Client: The target is an Imm26 family immunity protein from Tessaracoccus caeni: MGDWFAVPLWGDAGWAVGVVARGRGAVVVGYFFGPPRTEVPRLEDVAGYRPEDAVLSGAFGFLGFKGGSWRILGRLPDWDPVLWPMPRFFRDEPITGRVFESFYSEKSPRRFLGERRVSSEEAKGGASDGLMGAEYVEIKLAKLLGVESAGGASR

My starting minibinder is: MEIKKEILEKNKKIIFEKAKNGGMVRLNLDTIIIFVAKYKGKYYVEIDKEKEDGSYDEKEFEFEDKEEAKKFVMSLTPEVIEKLFQ

Backbone model:
């Protein structure tokens, strides 16, 4: 919790950064940021980001760190979990068009606490309810940051 | 705390269809959570049991290809899963 890290952008397109806001172990919750960078940033280069600056947020797997491709940068000395809330999670029902907000434990972010129906307007800008694999995050960030390589080659 | 066999059987059939493009798919079975993920050409099945302190007892299985991972998941029963955490 509070660890900053660099994510390789799919297609050898550089680096993005992210931070773990909640959880430990194989699945954590956090935020990811641009701009895309040509080199792995230093820890001091991530100062000044806020949750509202994120281009992607949600729950994700830790396999990138286990495989060695994702680089841990460290923890800023002024880390404050109050300033880094749990994201709000939303899901759509495709056929009905209903939208739900899902609640998860901050202590155990894999533990579902319940859901309530919300408007689609209320869900705008929130995190998608679900788990992002490390490879999905690498691909998604490259697309969101406008650096996806020609041909969309798979690794 | 009893894993419902019918829910497990239904969801394990579709869990791999949703793990495309490096996705990670979760199946919640009370205190048990099953994840399937693809990363760097390998497939991973993780079976987690939530402990009372909010941490997890995590069992990870790595497979070189999708078909071996599918065979593993399709072999899971409530009894097999419960034995993993004895």
């Amino acid at each position: 919790m509070g660890d900053w890290f660099a994510v390789p952008l799919w297609g050898d397109a550089g680096w993005a950064v992210g931070v773990v806001a909640r959880g430990r172990g194989a699945v954590v919750v956090g935020y990811f940021f641009g701009p895309p960078r040509t080199e792995v940033p230093r820890l001091e280069d991530v100062a000044g980001y806020r949750p509202e600056d994120a281009v992607l947020s949600g729950a994700f797997g830790f396999l990138g760190f286990k495989g060695g491709s994702w680089r841990i940068l460290g923890r800023l000395p002024d880390w404050d979990p109050v300033l880094w809330p749990m994201p709000r999670f939303f899901r759509d029902e495709p056929i009905t068009g209903r939208v739900f907000e899902s609640f998860y434990s901050e202590k155990s972010p894999r533990r579902f606490l319940g859901e309530r129906r919300v408007s689609s307007e209320e869900a705008k800008g929130g995190a998608s309810d679900g788990l992002m694999g490390a490879e999905y995050v690498e691909i998604k960030l490259a697309k969101l940051l406008g650096v996806e390589s020609a041909g969309g080659a798979s690794r | 705390m009893e894993i419902k066999k019918e829910i497990l059987e239904k969801n394990k059939k579709i869990i791999f269809e949703k793990a495309k493009n490096g996705g990670m798919v979760r199946l919640n079975l009370d205190t048990i959570i099953i994840f399937v993920a693809k990363y760097k050409g390998k497939y991973y099945v993780e079976i987690d049991k939530e402990k009372e302190d909010g941490s997890y007892d995590e069992k990870e299985f790595e497979f070189e290809d999708k078909e071996e991972a599918k065979k593993f998941v399709m072999s899971l029963t409530p009894e097999v899963i419960e034995k993993l955490f004895q």

Consultant: The structures and effects I describe come from a prediction model, and real binding may differ.

Client: The first trial is A37F+Y39E+Y44F. Binder A37 grazes target L63, Y44 rests against it, and Y39 contacts target L63, G64, A134 and E135 while hydrogen bonding to E138. Does this weaken the interaction?

Consultant: Yes, it is predicted to weaken greatly, with no reliable bound structure. Replacing Y39's ring with an acid near two target glutamates is a plausible cause, but the three mutations can't be separated.

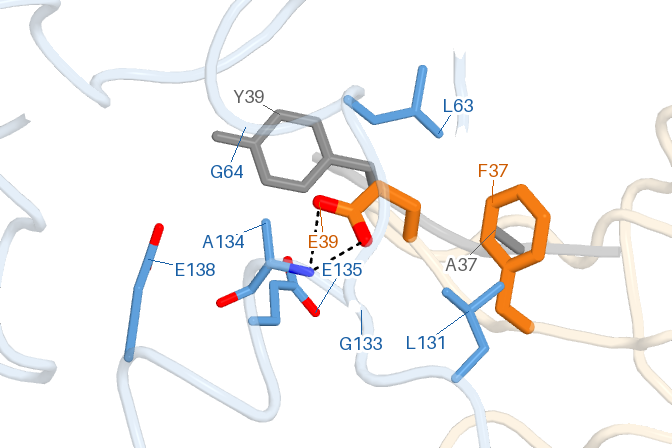
Y39E and A37F near target L63, G64, E135 and E138, with old side chains gray, new ones orange and target residues blue. Only one of the repeated predictions is pictured each time, with dashes for its possible hydrogen bonds; the text goes by what most predictions agree on, which may be fewer bonds.

Client: E50, on the binder's third strand, forms a salt bridge with target R111. If I introduce E50Q, does binding go down?

Consultant: Yes, predicted binding drops sharply, and the binder's placement becomes uncertain. Glutamine is about the same size but neutral, so the charge probably matters.

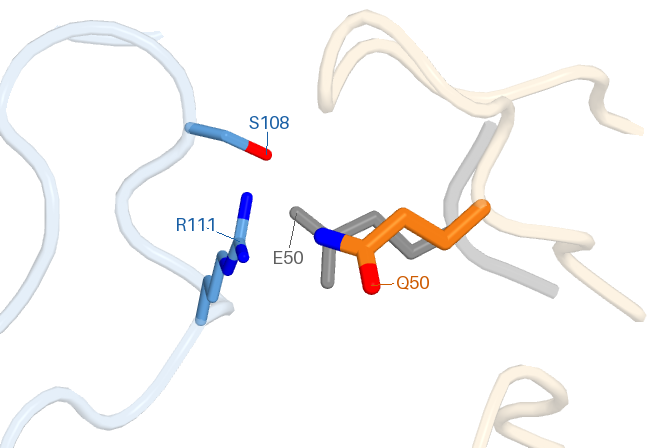
E50Q beside target S108 and R111.

Client: Binder loop residue M24 lies against target G61, L131 and G133, and F35, on the second strand, against target V27 and L131. Estimate whether M24S+F35Y improves, impairs or maintains binding.

Consultant: It likely impairs binding, and no dependable complex emerges. Both mutations bring hydroxyls to a nonpolar patch, and serine covers much less of it, though either could be responsible.

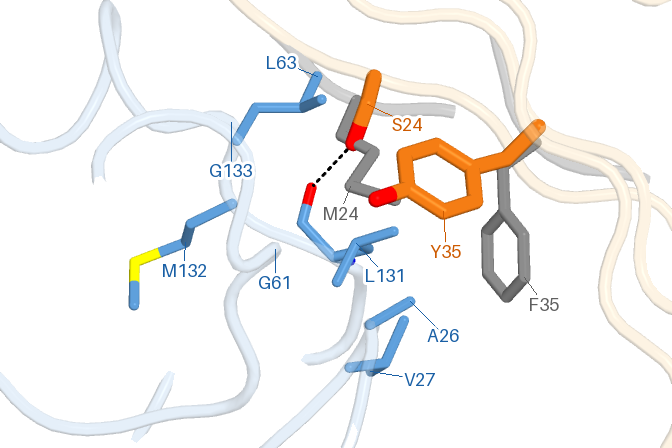
M24S and F35Y near target V27, G61, L131 and G133.

Client: Does A37Y alone, replacing the second-strand alanine that brushes target L63, give better affinity than the parent has?

Consultant: No, much poorer predicted affinity. The model can't place the binder with confidence; I suspect there is too little room for a ring.

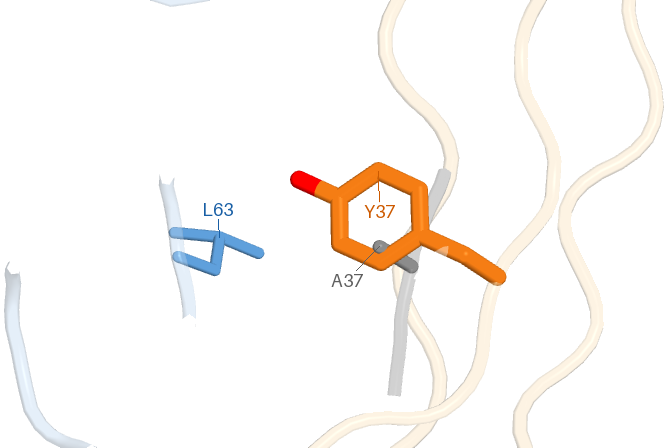
A37Y beside target L63.

Client: Say whether F35H hurts or helps, given that the phenylalanine sits against target V27 and L131.

Consultant: Neither, by prediction. Histidine keeps both contacts, suggesting that a more polar flat ring can do the same job. The starting design remains the parent.

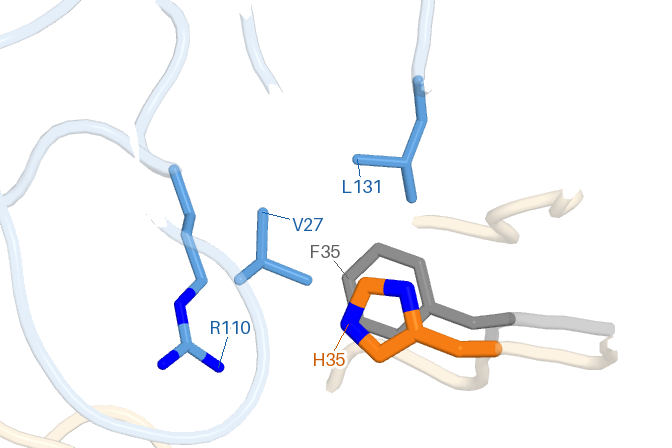
F35H with target V27, R110 and L131.

Client: Binder loop residue G23 just reaches target G133 and Y136, and second-strand I33 leans on target R110. Does G23M+I33E weaken the interaction?

Consultant: No, it is predicted to tighten, and this becomes the parent. M23 settles against target Y136, and E33 forms a salt bridge with R110. Added nonpolar contact and a matched charge could each contribute. There are apparent costs: binder Y56 loses its hydrogen bond to target S108, binder E58 loses its salt bridge to R110, and binder R26 now lies near that same positive charge.

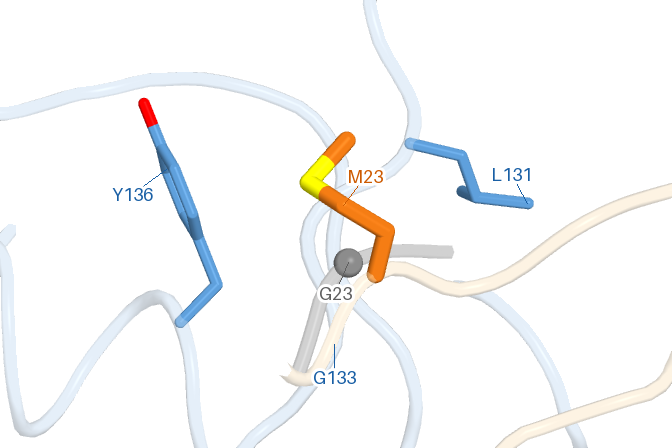
G23M near target L131, G133 and Y136.

Client: In this parent, M24 contacts target G61 and L131, R26 is near target R110, and third-strand E46 skims target A26. If I introduce M24I+R26K+E46N, does binding go down?

Consultant: No, predicted binding rises greatly, so all three carry forward. I24 lies against target L131 and G133 and makes a backbone-to-backbone hydrogen bond with L131. Binder M23 also reaches L131, and binder E58 gains contact with target G25 and A26. K26 and N46 sit much as their predecessors do. Branched isoleucine may hold the loop in a better shape, but this trial doesn't isolate it.

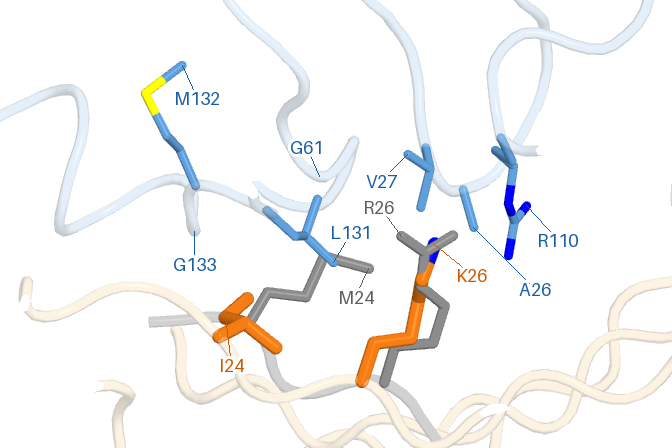
M24I and R26K near target R110, L131, M132 and G133.

Client: Binder E33 pairs with target R110, F35 covers target V27 and L131, and loop residue K40 hardly touches target S69. Estimate whether E33N+F35Y+K40R improves, impairs or maintains binding.

Consultant: It likely impairs binding severely. Y35 keeps the ring's contacts, and R40 gains a salt bridge with target E138 and a backbone hydrogen bond with E135, but N33 only grazes R110. Losing that charge pair may outweigh the gains, or the added hydroxyl at 35 may fit badly.

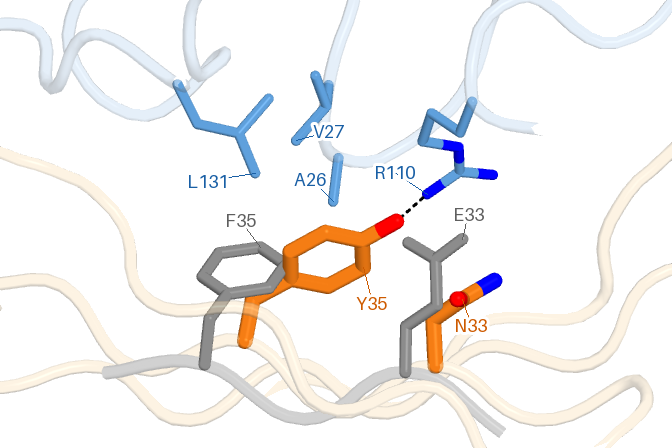
F35Y and E33N near target V27, R110 and L131.

Client: Binder A37 still has only marginal contact with target L63. Does A37W give better affinity than the parent has?

Consultant: No, far poorer affinity is expected, even though tryptophan reaches target A26, V27, G61 and L63. Those contacts don't explain the loss. As with tyrosine, bulk here may crowd the interface.

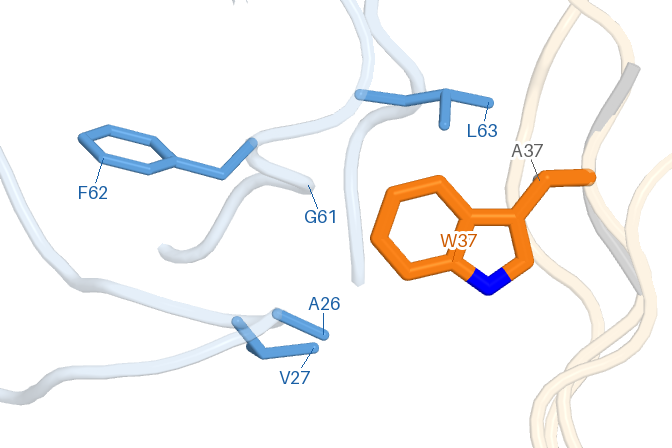
A37W among target A26, V27, G61 and L63.

Client: Binder K26 sits near the like charge of target R110. Say whether K26R, restoring the starting residue, hurts or helps.

Consultant: It helps in the prediction, and becomes the parent. Arginine is still near R110, but also lies against target L131, perhaps thanks to its longer reach. Binder E50 gains a hydrogen bond to target S108 too. This suggests the earlier gain came from M24I, E46N or both, rather than from lysine.

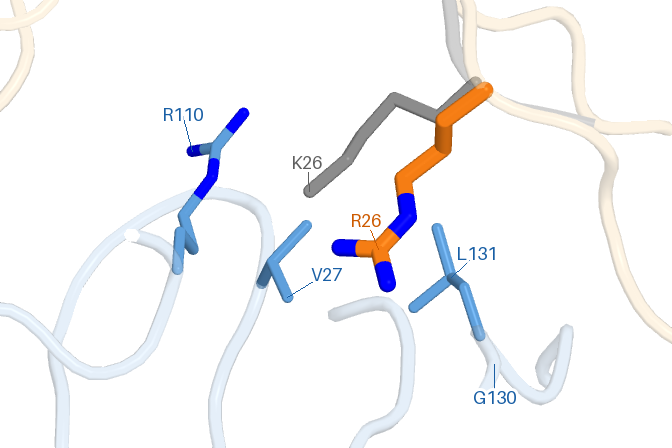
K26R near target R110 and L131.

Client: Binder I24 touches target L131 and G133 and has that backbone hydrogen bond to L131. Does I24W weaken the interaction?

Consultant: Yes, markedly, according to the model. Tryptophan contacts target G61, L63 and L131, but the hydrogen bond to L131 disappears and binder M23 loses contact with target S128. Binder N21 gains a backbone hydrogen bond with target Y136, so the large ring seems to shift the loop into a less favorable position.

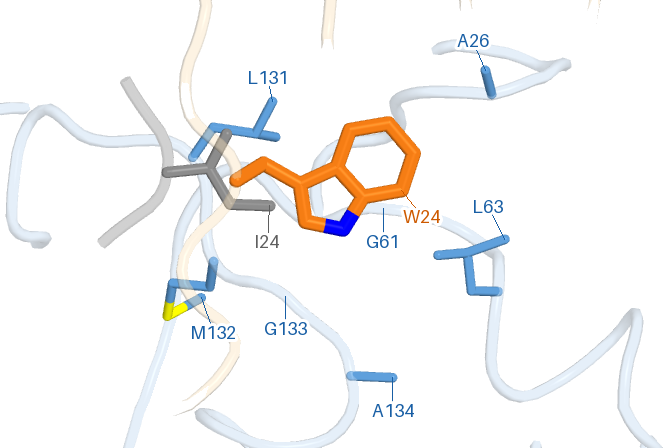
I24W near target G61, L63, L131 and G133.

Client: Binder G22, A37 and fourth-strand E62 only brush target Y136, L63 and K66, respectively. If I introduce G22W+A37I+E62F, does binding go down?

Consultant: Yes, predicted binding falls steeply, leaving no trustworthy arrangement. All three add bulk, and E62F also removes an acid near a lysine. Crowding at 37 would fit the earlier trials, but I can't single it out.

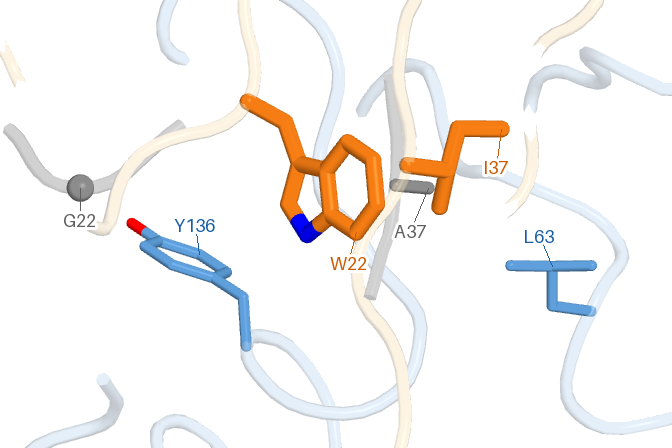
G22W and A37I, overlaid on the parent's pose, near target L63 and Y136.

Client: Binder G22 is at the edge of target Y136, while E50 hydrogen bonds to target S108 and pairs with R111. Estimate whether G22A+E50Y improves, impairs or maintains binding.

Consultant: It likely impairs binding badly, and the modelled complex is unreliable. Tyrosine can't form the salt bridge, echoing E50Q. Alanine might also restrict the loop, but its own effect is unknown.

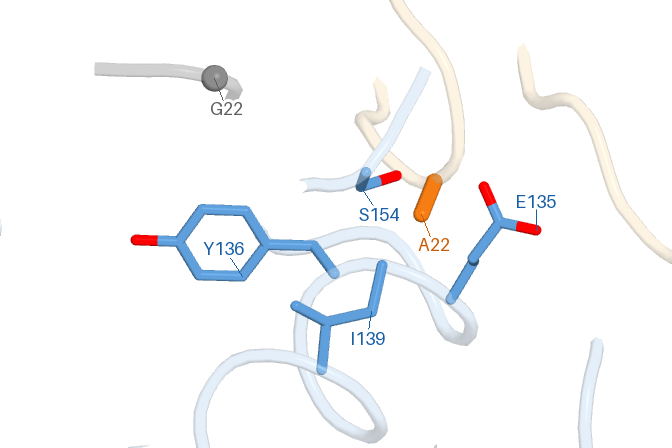
G22A, overlaid on the parent's pose, near target E135 and Y136.

Client: Binder M23 now spans target S128, G130, L131, M132 and Y136. Does M23F give better affinity than the parent has?

Consultant: No, the computed affinity is much poorer. Phenylalanine keeps most of those neighbors but loses L131, while binder G22 gains a backbone hydrogen bond with target G133. Such modest changes don't fully explain the drop; flexible methionine may follow this surface better than a rigid ring.

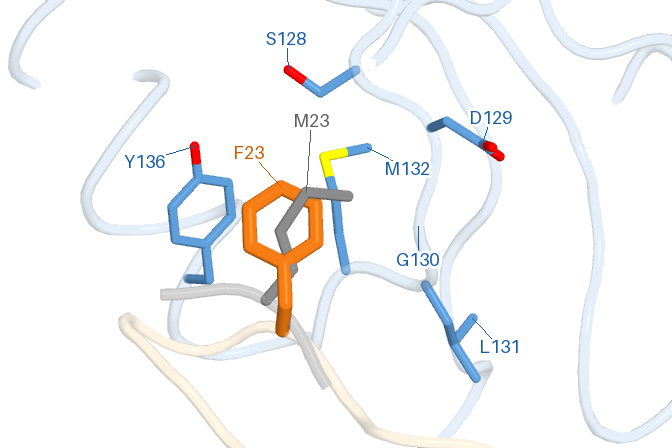
M23F with target S128, G130, L131, M132 and Y136.

Client: Binder M23 covers that same stretch, I24 holds target L131 and G133, and E33 pairs with target R110. Say whether M23Y+I24M+E33W hurts or helps.

Consultant: It hurts considerably in the prediction. Y23 makes only glancing contacts. M24 touches target G61, L131, M132 and G133 but lacks the backbone hydrogen bond, and W33 rests on R110 without a salt bridge. New hydrogen bonds elsewhere, including binder R26 to target Y104, evidently don't compensate. Any of the three losses could contribute.

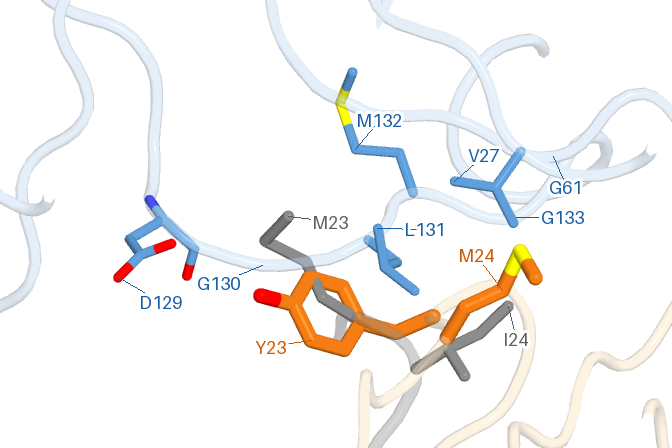
M23Y and I24M near target G130, L131, M132 and G133.

Client: Besides M23 in its patch and E50 at target S108 and R111, the binder has E60, on its fourth strand, in a salt bridge with target K66. Does M23L+E50Q+E60V weaken the interaction?

Consultant: Yes, the predicted interaction is far weaker, with no convincing bound position. Two acids that pair with target bases are gone. Since E50Q alone is damaging in the starting design, this says little about L23 or V60 individually.

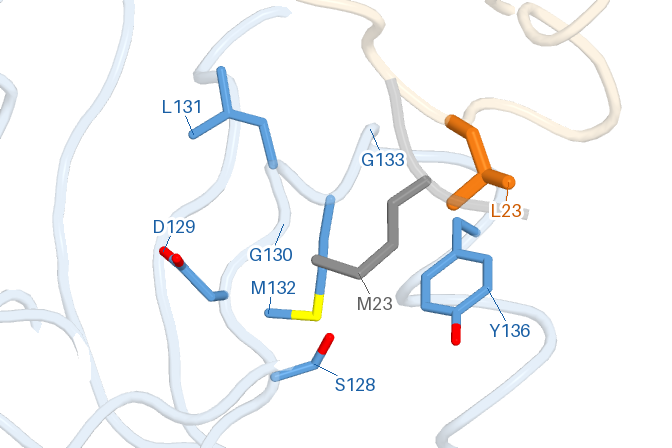
M23L near target S128, L131, M132 and Y136.

Client: Third-strand Y44 lies against target L63 and K66, and E50 engages target S108 and R111. If I introduce Y44M+E50D, does binding go down?

Consultant: Yes, it is expected to drop a long way. M44 keeps L63 but loses K66, and the shorter D50 keeps the R111 salt bridge but loses S108. Binder E58 also loses its contact with target G25 and its hydrogen bond to A26. The ring at 44, the acid's reach at 50, or both may matter.

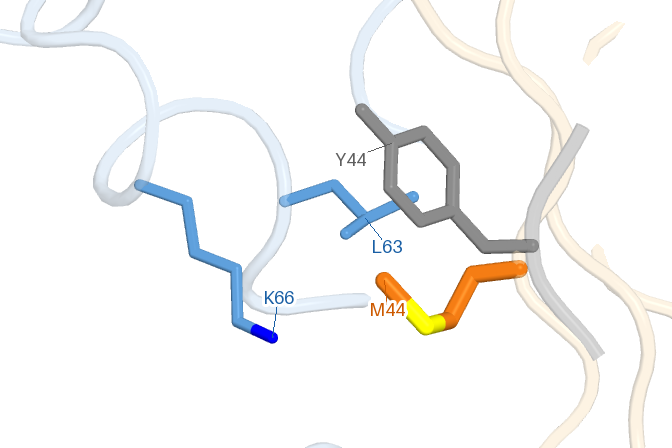
Y44M beside target L63 and K66.

Client: Which design comes out best overall?

Consultant: The parent from the K26R trial, which is the starting design with G23M+M24I+I33E+E46N. It has a confidently modelled interface and far better predicted binding than the start. Its sequence is: MEIKKEILEKNKKIIFEKAKNGMIVRLNLDTIEIFVAKYKGKYYVNIDKEKEDGSYDEKEFEFEDKEEAKKFVMSLTPEVIEKLFQ

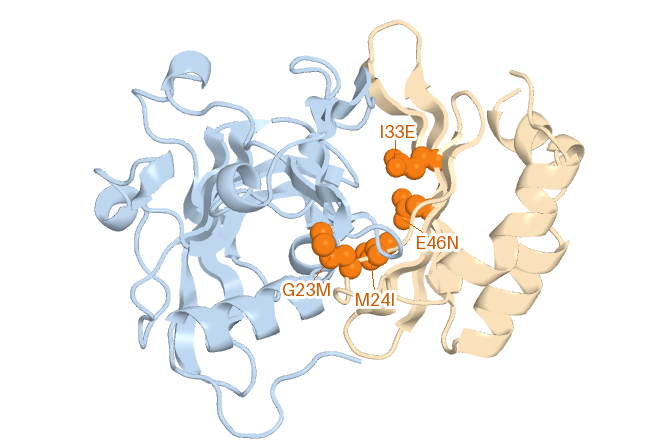
The final complex, with the target pale blue, the binder pale orange and side chains that differ from the start as orange spheres.

Client: So what does this target want from a binder?

Consultant: The predictions favor a close nonpolar fit around target L131: flexible methionine at binder position 23, isoleucine at 24 with its backbone bonded to L131, arginine over lysine at 26, and phenylalanine at 35, where histidine also serves in the starting design.

They also favor acids facing the target's basic residues. Binder E33, D48 and E58 pair with target R110, E50 with R111, and E60 with K66. The evidence is clearest for E50; D48 and E58 are never varied. Binder Y39 and Y44 cover target L63 and its surroundings, with Y39 hydrogen bonding to target E138, though both are changed only alongside other mutations.

The predictions argue against large rings at binder positions 23, 24 and 37, and against neutralizing E50. Position 37 does best as alanine, even though tryptophan there touches more of the target.